Interviewer: Which surface of the target does this antibody Fv cover? The target is a blue (type 1) copper domain-containing protein from Pseudomonadota.

Its sequence is: MLFFIFHNFAKKTMKKVILFVVSLMLATSLAYAKKPHGPKAIEVKVSVGTQDGKMQFIPNNLTFKRGNYYKLVITNPSSVDHYFTSDALATHVFTRKVEVMDSKGETIAEIHGSIHDMELKPGVSVAWYFFPMTKGKNLKLYCHKKGHEAHGMVGTIDIVGSLK

The starting Fv is: VH: QVQLVQSGAEVKKPGASVKVSCKAFGYTFTDNWIHWVRQAPGQGLEWVGWIDPQNGNTNYAQKFQGRVTMTRDTSISTAYMELSRLRSDDTAVYYCARGDTAYLALDIWGQGTMVTVSS VL: DIQMTQSPSSVSASVGDRVTIACRASESLSNQLNWYQQRPGKAPQLLIYAASTLQSGVPSRFSGSGSGTDFTLTINSLQPEDFATYYCQQGLSLLLTFGGGTKLEIK

Predicted complex (target, then binder):
């Protein structure tokens, strides 16, 4: 049940992370009163692989602060398939959506739900919209394409900051 | 026994093409990349490119772009390298080699195929 | 492209000698550097990978060291079969490059 009190105004059902997310949305709802869009996302970019053929995340460390809204743009500029894989990031954030983009930057698909693993073909970009919820340090990021993790295609993710 | 066995020596005229084969034994052919490396007489090793046998994807050294084609036939565990518009400075021994993606190390090499380009 | 420079281009040594061969990369490789031995008339053979790890079957008189841009292959107590050409190869980029080679000759 949605906070039916938003419909009826003051329903106080406490379940999992859903209450936390609704509270966060309510904190921003006055900013939405006259707009067709949510709070502006902070854009962060990462590549999986490089154009010159290195099996790396660039950058290989990402930091997100609780209380902010992020648009993580993930691009594969290389000639081989790469994964963006982080079970820990997936469980530490609330995912609003993942957009798949065409070569002109237009959204051609939207995915709703928790995303643990993405395989990006050469030239593909996606945008992952999320709110960090749970603190964590050195959360694992890696590519599980055969041999890539062993080659050193790994990274770390930090989620920092106190909720207010 | 893991090995790579290449086709025999070739003698070609300038302007012709050559296709060298590399048959894999003793391992799952689609598990590893096949690299091609050449060596002109008395010279060092020069990387030509790789093919991923699983999907047929390739990447070539810039020097060979537009003249080299790498293919494979997974039903017979065989990789191929075709070099077109041959010149005398393409005279070399051509090796195939198995590579991993963890260290990009070439751990098994074919015996080499001598390609001689002369008028 | 990542350029690989080997030195010396050749070295003369006697059986029982200790020899070192240097390899320099145009950018940091971390430990992604491989070494090959090529005996006359033969295909190259993988000797060392990841800068310092010996390939299976390689005698312990071979060792590799270095990280970043500077790498060394060391052969302790040379044997007759070690007179060959040695190549380094960067393993950072999928676009492989080799050093120019170092020929180890009997004195």
């Amino acid at each position: 049940m949605l906070f039916f009190i938003f419909h009826n105004f003051a329903k106080k059902t406490m379940k999992k992370v859903i209450l936390f997310v609704v509270s966060l949305m309510l904190a921003t709802s006055l900013a939405y009163a006259k707009k067709p869009h949510g709070p502006k996302a902070i854009e962060v970019k990462v590549s999986v692989g490089t154009q010159d053929g290195k099996m790396q995340f660039i950058p290989n460390n990402l930091t997100f602060k609780r209380g902010n809204y992020y648009k993580l743009v993930i691009t594969n500029p290389s000639s081989v398939d790469h994964y963006f894989t982080s079970d820990a990031l997936a469980t530490h954030v609330f995912t609003r959506k993942v957009e798949v983009m065409d070569s002109k930057g237009e959204t051609i698909a939207e995915i709703h739900g928790s995303i643990h693993d993405m395989e990006l073909k050469p030239g593909v970009s996606v945008a992952w919209y999320f709110f960090p919820m749970t603190k964590g340090k050195n959360l694992k990021l890696y590519c599980h394409k055969k041999g890539h993790e062993a080659h050193g295609m790994v990274g770390t993710i930090d989620i920092v900051g106190s909720l207010k | 026994q893991v090995q790579l066995v290449q086709s025999g020596a070739e003698v070609k005229k300038p302007g012709a093409s050559v296709k060298v084969s590399c048959k894999a034994f003793g391992y799952t052919f689609t598990d590893n990349w096949i690299h091609w490396v050449r060596q002109a007489p008395g010279q060092g090793l020069e990387w030509v490119g790789w093919i991923d046998p699983q999907n047929g994807n390739t990447n070539y050294a810039q020097k060979f772009q537009g003249r080299v084609t790498m293919t494979r036939d997974t039903s017979i565990s065989t990789a191929y390298m075709e070099l077109s518009r041959l010149r005398s400075d393409d005279t070399a021994v051509y090796y195939c080699a198995r590579g991993d993606t963890a260290y990009l190390a070439l751990d098994i090499w074919g015996q080499g195929t001598m390609v001689t380009v002369s008028s | 492209d990542i350029q690989m420079t080997q030195s010396p281009s050749s070295v003369s040594a006697s059986v029982g000698d200790r020899v070192t061969i240097a390899c320099r990369a145009s950018e940091s490789l971390s430990n992604q550097l491989n070494w090959y031995q090529q005996r006359p008339g033969k295909a190259p053979q993988l000797l060392i990978y990841a800068a310092s790890t010996l390939q299976s079957g390689v005698p312990s008189r071979f060792s590799g060291s270095g990280s970043g841009t500077d790498f060394t292959l060391t052969i302790n107590s040379l044997q007759p079969e070690d007179f060959a050409t040695y190549y380094c190869q960067q393993g950072l980029s999928l676009l492989l490059t080799f050093g120019g080679g170092t020929k180890l000759e009997i004195k």

Designer: It covers a patch made mostly of loops, around target residues D52 to M55, S79 and V80, and K146 to H151, where a loop runs into a helix. VH W33 and W50 rest against V80, the third VH loop reaches K146, G147, M55 and H151, and the third VL loop lies along D52 to M55. Binder residues carry VH or VL, and numbering is sequential along each chain. Every structure here, and every gain, loss or lack of change, is a computed estimate rather than a measurement.

Interviewer: Does VH T101V/VL G91L impair binding to the target?

Designer: Yes, predicted binding is severely impaired. In the parent sequence, meaning the best design so far, VH T101 hydrogen bonds to the backbone of target K146 and leans on G147, while the backbone of VL G91 bonds to target H151. Valine removes the threonine hydroxyl, and leucine adds bulk where there is no side chain. The design has no reliable bound model, and either replacement could be responsible.

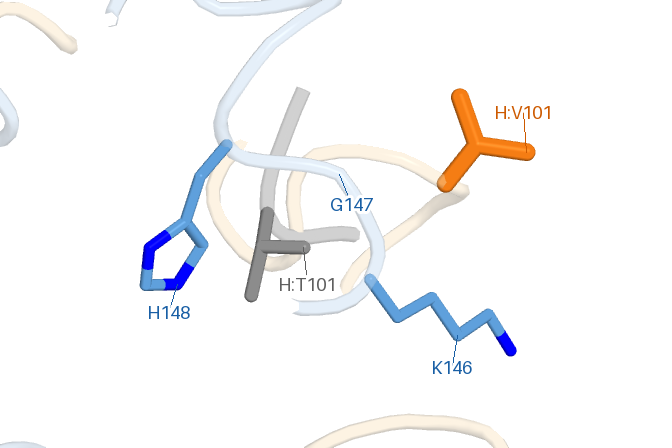
VH T101V is overlaid on the parent pose, with the old side chain gray, the new one orange, and target K146, G147 and H148 blue. These views use one predicted model apiece and draw its polar contacts as dashes; the text follows the consensus of the predictions, so the two can differ.

Interviewer: Does VH T101L alone favour binding or disfavour it?

Designer: It strongly disfavours it in the prediction. Leucine cannot make threonine's side-chain hydrogen bond to target K146, and it needs more room beside G147. That may be what this parent sequence fails to tolerate, although the new contacts are too uncertain to read.

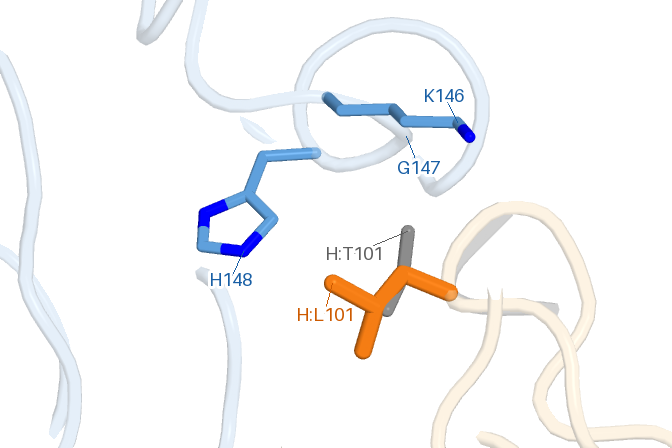
VH T101L is shown beside target K146, G147 and H148.

Interviewer: What is the impact of VL L92Y on binding strength?

Designer: Predicted binding strength decreases. VL L92 lies against target K54, whose long hydrocarbon stem makes a reasonable partner for leucine. A larger, rigid ring may fit there less well, but the tyrosine cannot be placed with confidence.

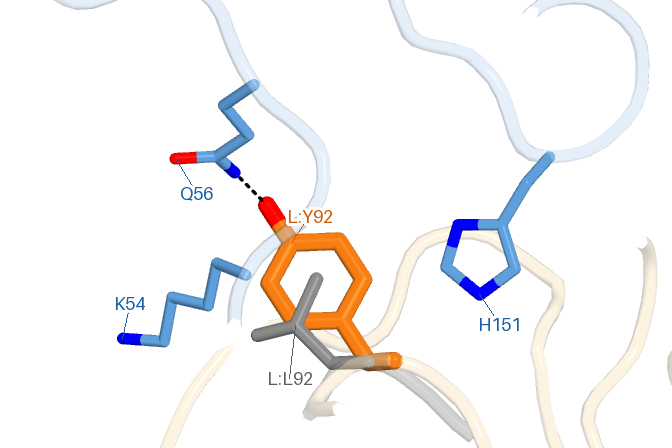
VL L92Y is shown with target K54, Q56 and H151.

Interviewer: Does VL Q32L confer improved recognition of the target?

Designer: Yes, modelled recognition improves. VL Q32 touches target H151 and hydrogen bonds to its backbone. Leucine keeps the packing but gives up that bond, and the backbone bond from VL G91 to H151 also disappears. A nonpolar neighbour may suit this histidine better, since burying an amide means stripping away water, a cost that a hydrogen bond does not always repay. VL Q32L joins the parent sequence.

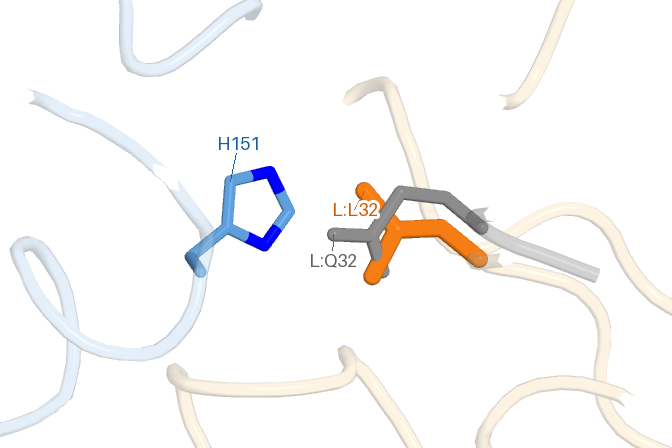
VL Q32L is shown next to target H151.

Interviewer: On that background, does VL G91Q impair binding?

Designer: Yes, binding is expected to be greatly impaired. VL G91 now only grazes target H151, and with glutamine no dependable complex emerges. Glycine may be valuable for the space it leaves or the backbone shape it permits. That would also fit the earlier design containing VL G91L.

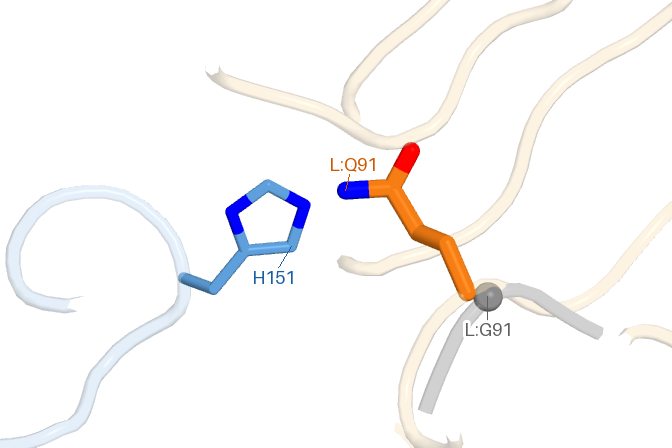
VL G91Q is shown near target H151.

Interviewer: Does VH A105L favour binding or disfavour it?

Designer: It favours it, according to the prediction. Neither alanine nor leucine at this position keeps a consistent contact with the target, so the contacts do not explain the gain. The larger side chain might support the third VH loop, but that is conjecture. The parent sequence now carries VH A105L and VL Q32L.

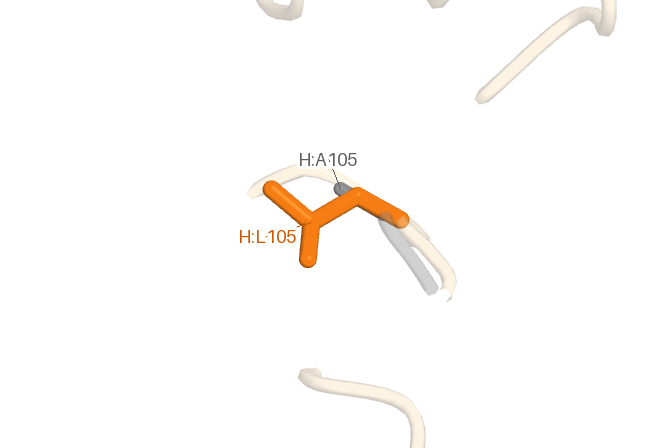
VH A105L is shown with no target residue close enough to draw.

Interviewer: Identify the impact of VH L104S/VL L95F on binding strength.

Designer: Computed binding strength decreases sharply. VH L104 nestles against target M55 and H151, which serine scarcely reaches. Phenylalanine at VL 95 keeps the contact with target D52 and adds G53, while neighbouring VL L94 loses target V80. Losing the hydrophobic cover over the methionine is a plausible cause, though the two replacements cannot be separated.

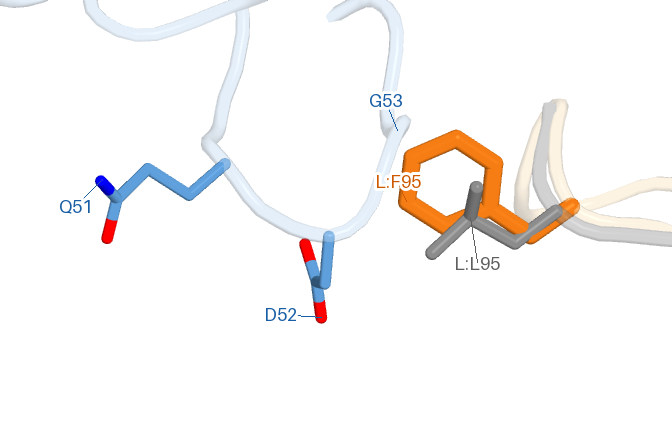
VL L95F is shown with target Q51, D52 and G53.

Interviewer: Does VH A102N improve recognition?

Designer: No, predicted recognition becomes much worse. In the parent sequence, VH A102 sits against target G147 and uses its backbone to hydrogen bond with H151. Asparagine's longer, polar side chain may be hard to accommodate at such close range, but there is no trustworthy bound structure to confirm it.

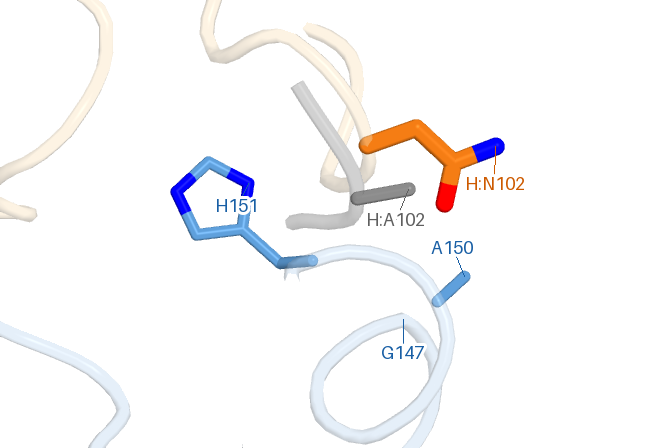
VH A102N is shown beside target G147, A150 and H151.

Interviewer: Does VH W50E impair binding?

Designer: Yes, modelled binding is badly impaired. VH W50 presents a broad ring to target V80. Glutamate offers that hydrophobic side chain less surface and a negative charge, which probably explains why the model finds no convincing placement for the Fv.

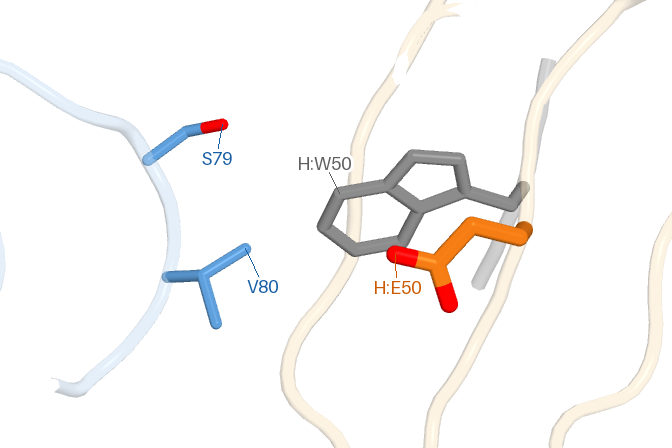
VH W50E is shown with target S79 and V80.

Interviewer: Does VH W33F/VH T101L favour binding or disfavour it?

Designer: Neither, it seems: predicted binding is about the same, so the parent sequence stays. Phenylalanine at VH 33 still meets target V80, and leucine at VH 101 trades the bond to target K146 for packing against H148. VH W50 gains contact with target S79. Meanwhile, the hydrogen bonds from VH D31 to target K146 and from VH N59 to target S79 are lost, as is the contact of VL L94 with target V80.

So the threonine's bond is not indispensable. VH T101L is very costly in the starting sequence yet tolerated here, and the difference could come from VH W33F, the inherited replacements or both.

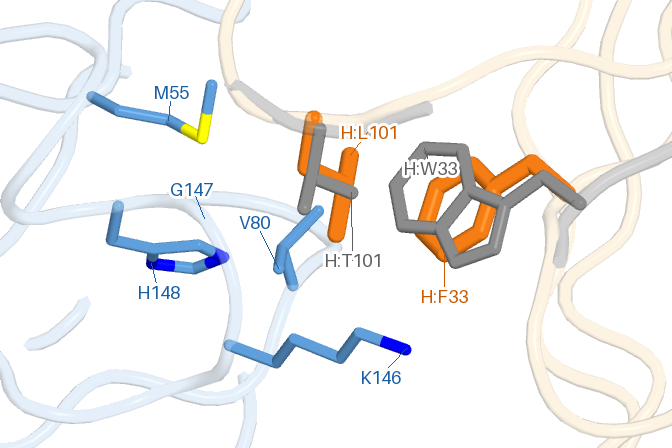
VH W33F/VH T101L is shown with target M55, V80, K146, G147 and H148.

Interviewer: How does VH W33V affect binding strength?

Designer: Predicted binding strength falls steeply. Both tryptophan and phenylalanine at VH 33 reach target V80, whereas valine yields no reliable complex. Being hydrophobic is apparently insufficient, and the position probably needs the reach and flat face of a ring.

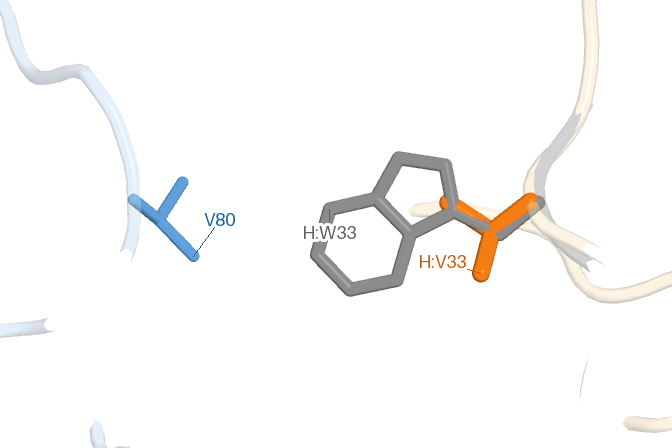
VH W33V is overlaid on the parent pose beside target V80.

Interviewer: Does VH W33F/VH A102T confer improved recognition?

Designer: Yes, recognition is predicted to improve. VH F33 retains the contact with target V80. VH T102 keeps the backbone bond to target H151, and its packing shifts from G147 to A150. VH W50 again picks up target S79, while VH N59 loses its bond to that serine and VL L94 loses target V80.

Compact, branched threonine may suit the helix surface better than alanine or asparagine does. Neither replacement appears alone, however, so the credit belongs to the pair, and both enter the parent sequence.

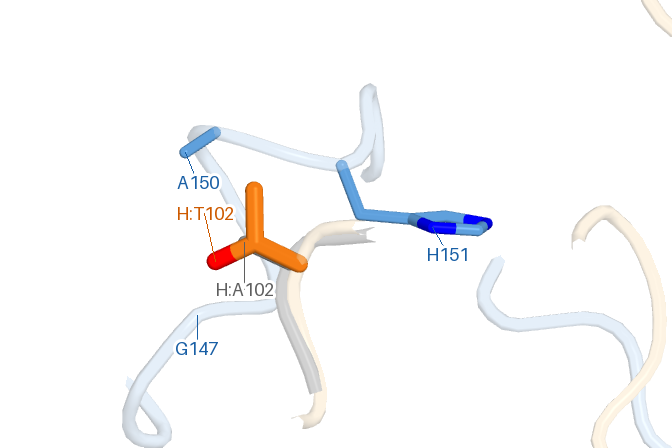
VH A102T is shown with target G147, A150 and H151.

Interviewer: Does VL L92Y/VL L95Y impair binding?

Designer: Yes, computed binding suffers heavily. These leucines lie against target K54 and D52 respectively, and with two tyrosines the bound arrangement becomes uncertain. The rings may crowd the meeting of the two loops. VL L92Y is already unfavourable alone in the starting sequence, but the share due to VL L95Y is unknown.

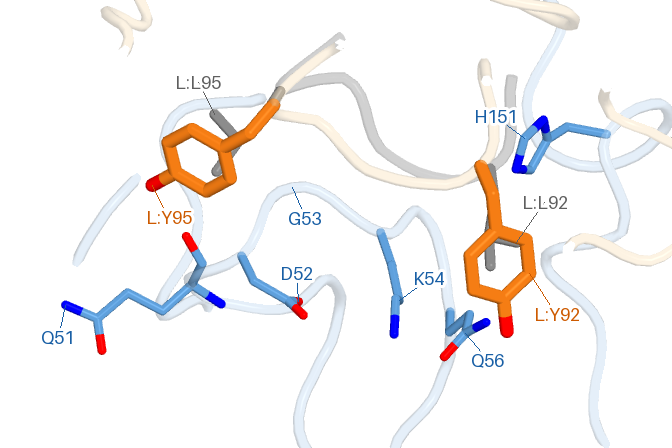
VL L92Y/VL L95Y is overlaid on the parent pose with target Q51 to K54, Q56 and H151.

Interviewer: Is binding favoured or disfavoured by VH T102P/VH L104D?

Designer: It is strongly disfavoured in the model. Proline at VH 102 touches target G147, A150 and H151 but loses the backbone bond to H151. Aspartate at VH 104 hydrogen bonds to that histidine, replacing leucine's packing against it and M55. VL G91 regains its bond to target H151, and VH D31 loses its bond to target K146.

The new bonds apparently fail to compensate. Proline restricts the backbone, and aspartate brings charge to a hydrophobic spot, so either could contribute to the loss.

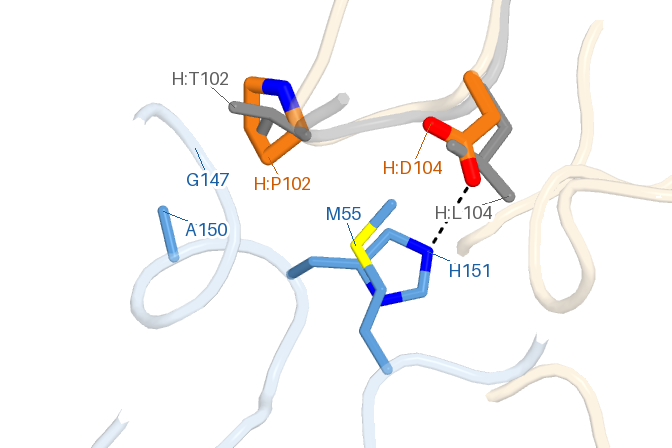
VH T102P/VH L104D is shown with target M55, G147, A150 and H151.

Interviewer: Identify the impact of VL S93H on binding strength.

Designer: Expected binding strength decreases greatly. VL S93 hydrogen bonds to the backbone of target D52. Histidine can also form hydrogen bonds, but its ring probably cannot match the geometry of a small hydroxyl. Its own contacts remain unresolved.

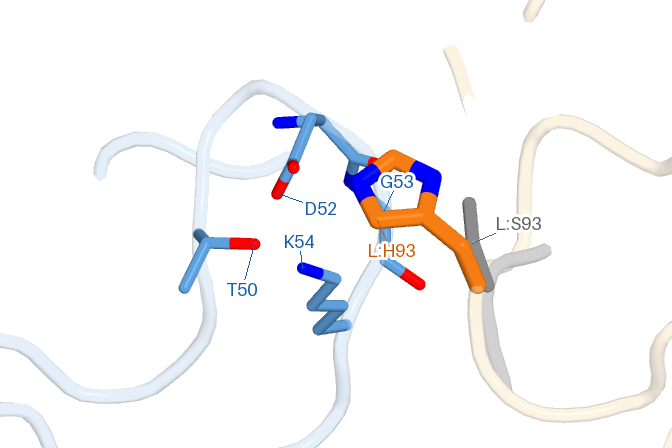
VL S93H is overlaid on the parent pose near target T50, D52, G53 and K54.

Interviewer: Which design comes out best overall?

Designer: The one carrying VH W33F/VH A102T/VH A105L/VL Q32L. It is predicted to bind far better than the starting Fv, and its interface is modelled with confidence.

Its sequence is: VH: QVQLVQSGAEVKKPGASVKVSCKAFGYTFTDNFIHWVRQAPGQGLEWVGWIDPQNGNTNYAQKFQGRVTMTRDTSISTAYMELSRLRSDDTAVYYCARGDTTYLLLDIWGQGTMVTVSS VL: DIQMTQSPSSVSASVGDRVTIACRASESLSNLLNWYQQRPGKAPQLLIYAASTLQSGVPSRFSGSGSGTDFTLTINSLQPEDFATYYCQQGLSLLLTFGGGTKLEIK

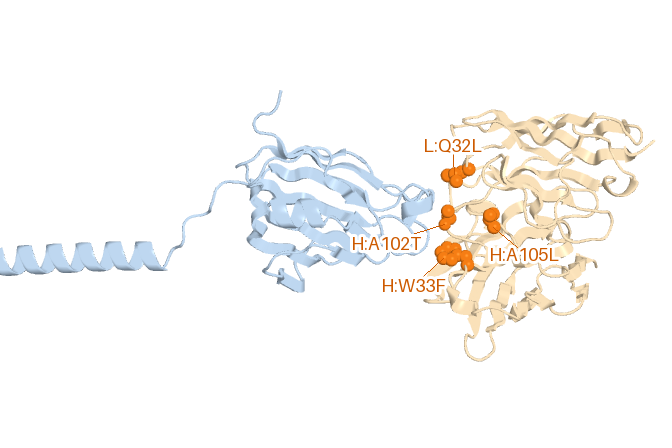
The whole final complex is shown with the target pale blue, the binder pale orange and the side chains that differ from the start as orange spheres.

Interviewer: What does this target want from a binder?

Designer: The predictions favour aromatic rings at VH 33 and VH 50 around target V80. Beside them in the final model, VH N59 touches target S79 and VH N55 hydrogen bonds to target D81. Target M55 and H151 appear to prefer hydrophobic cover from VH L104, with a compact residue at VH 102 keeping the backbone bond to H151. VH T101 bonds to target K146, though the need for it depends on the surrounding sequence. Leucine is favoured at VL 32 and VH 105, even though neither is among the final model's steady contacts.

Along target D52 to M55, the favoured design keeps leucines at VL 92, 94 and 95, hydrogen bonds from VL S93 and the VL L94 backbone to the target backbone, and a salt bridge from VL E27 to target K54. The predictions argue against bulkier residues at VL 91 to 93, valine at VH 33, glutamate at VH 50 and asparagine at VH 102. On the weaker evidence of paired replacements, they also discourage rings at VL 95, proline at VH 102 and small polar or charged residues at VH 104.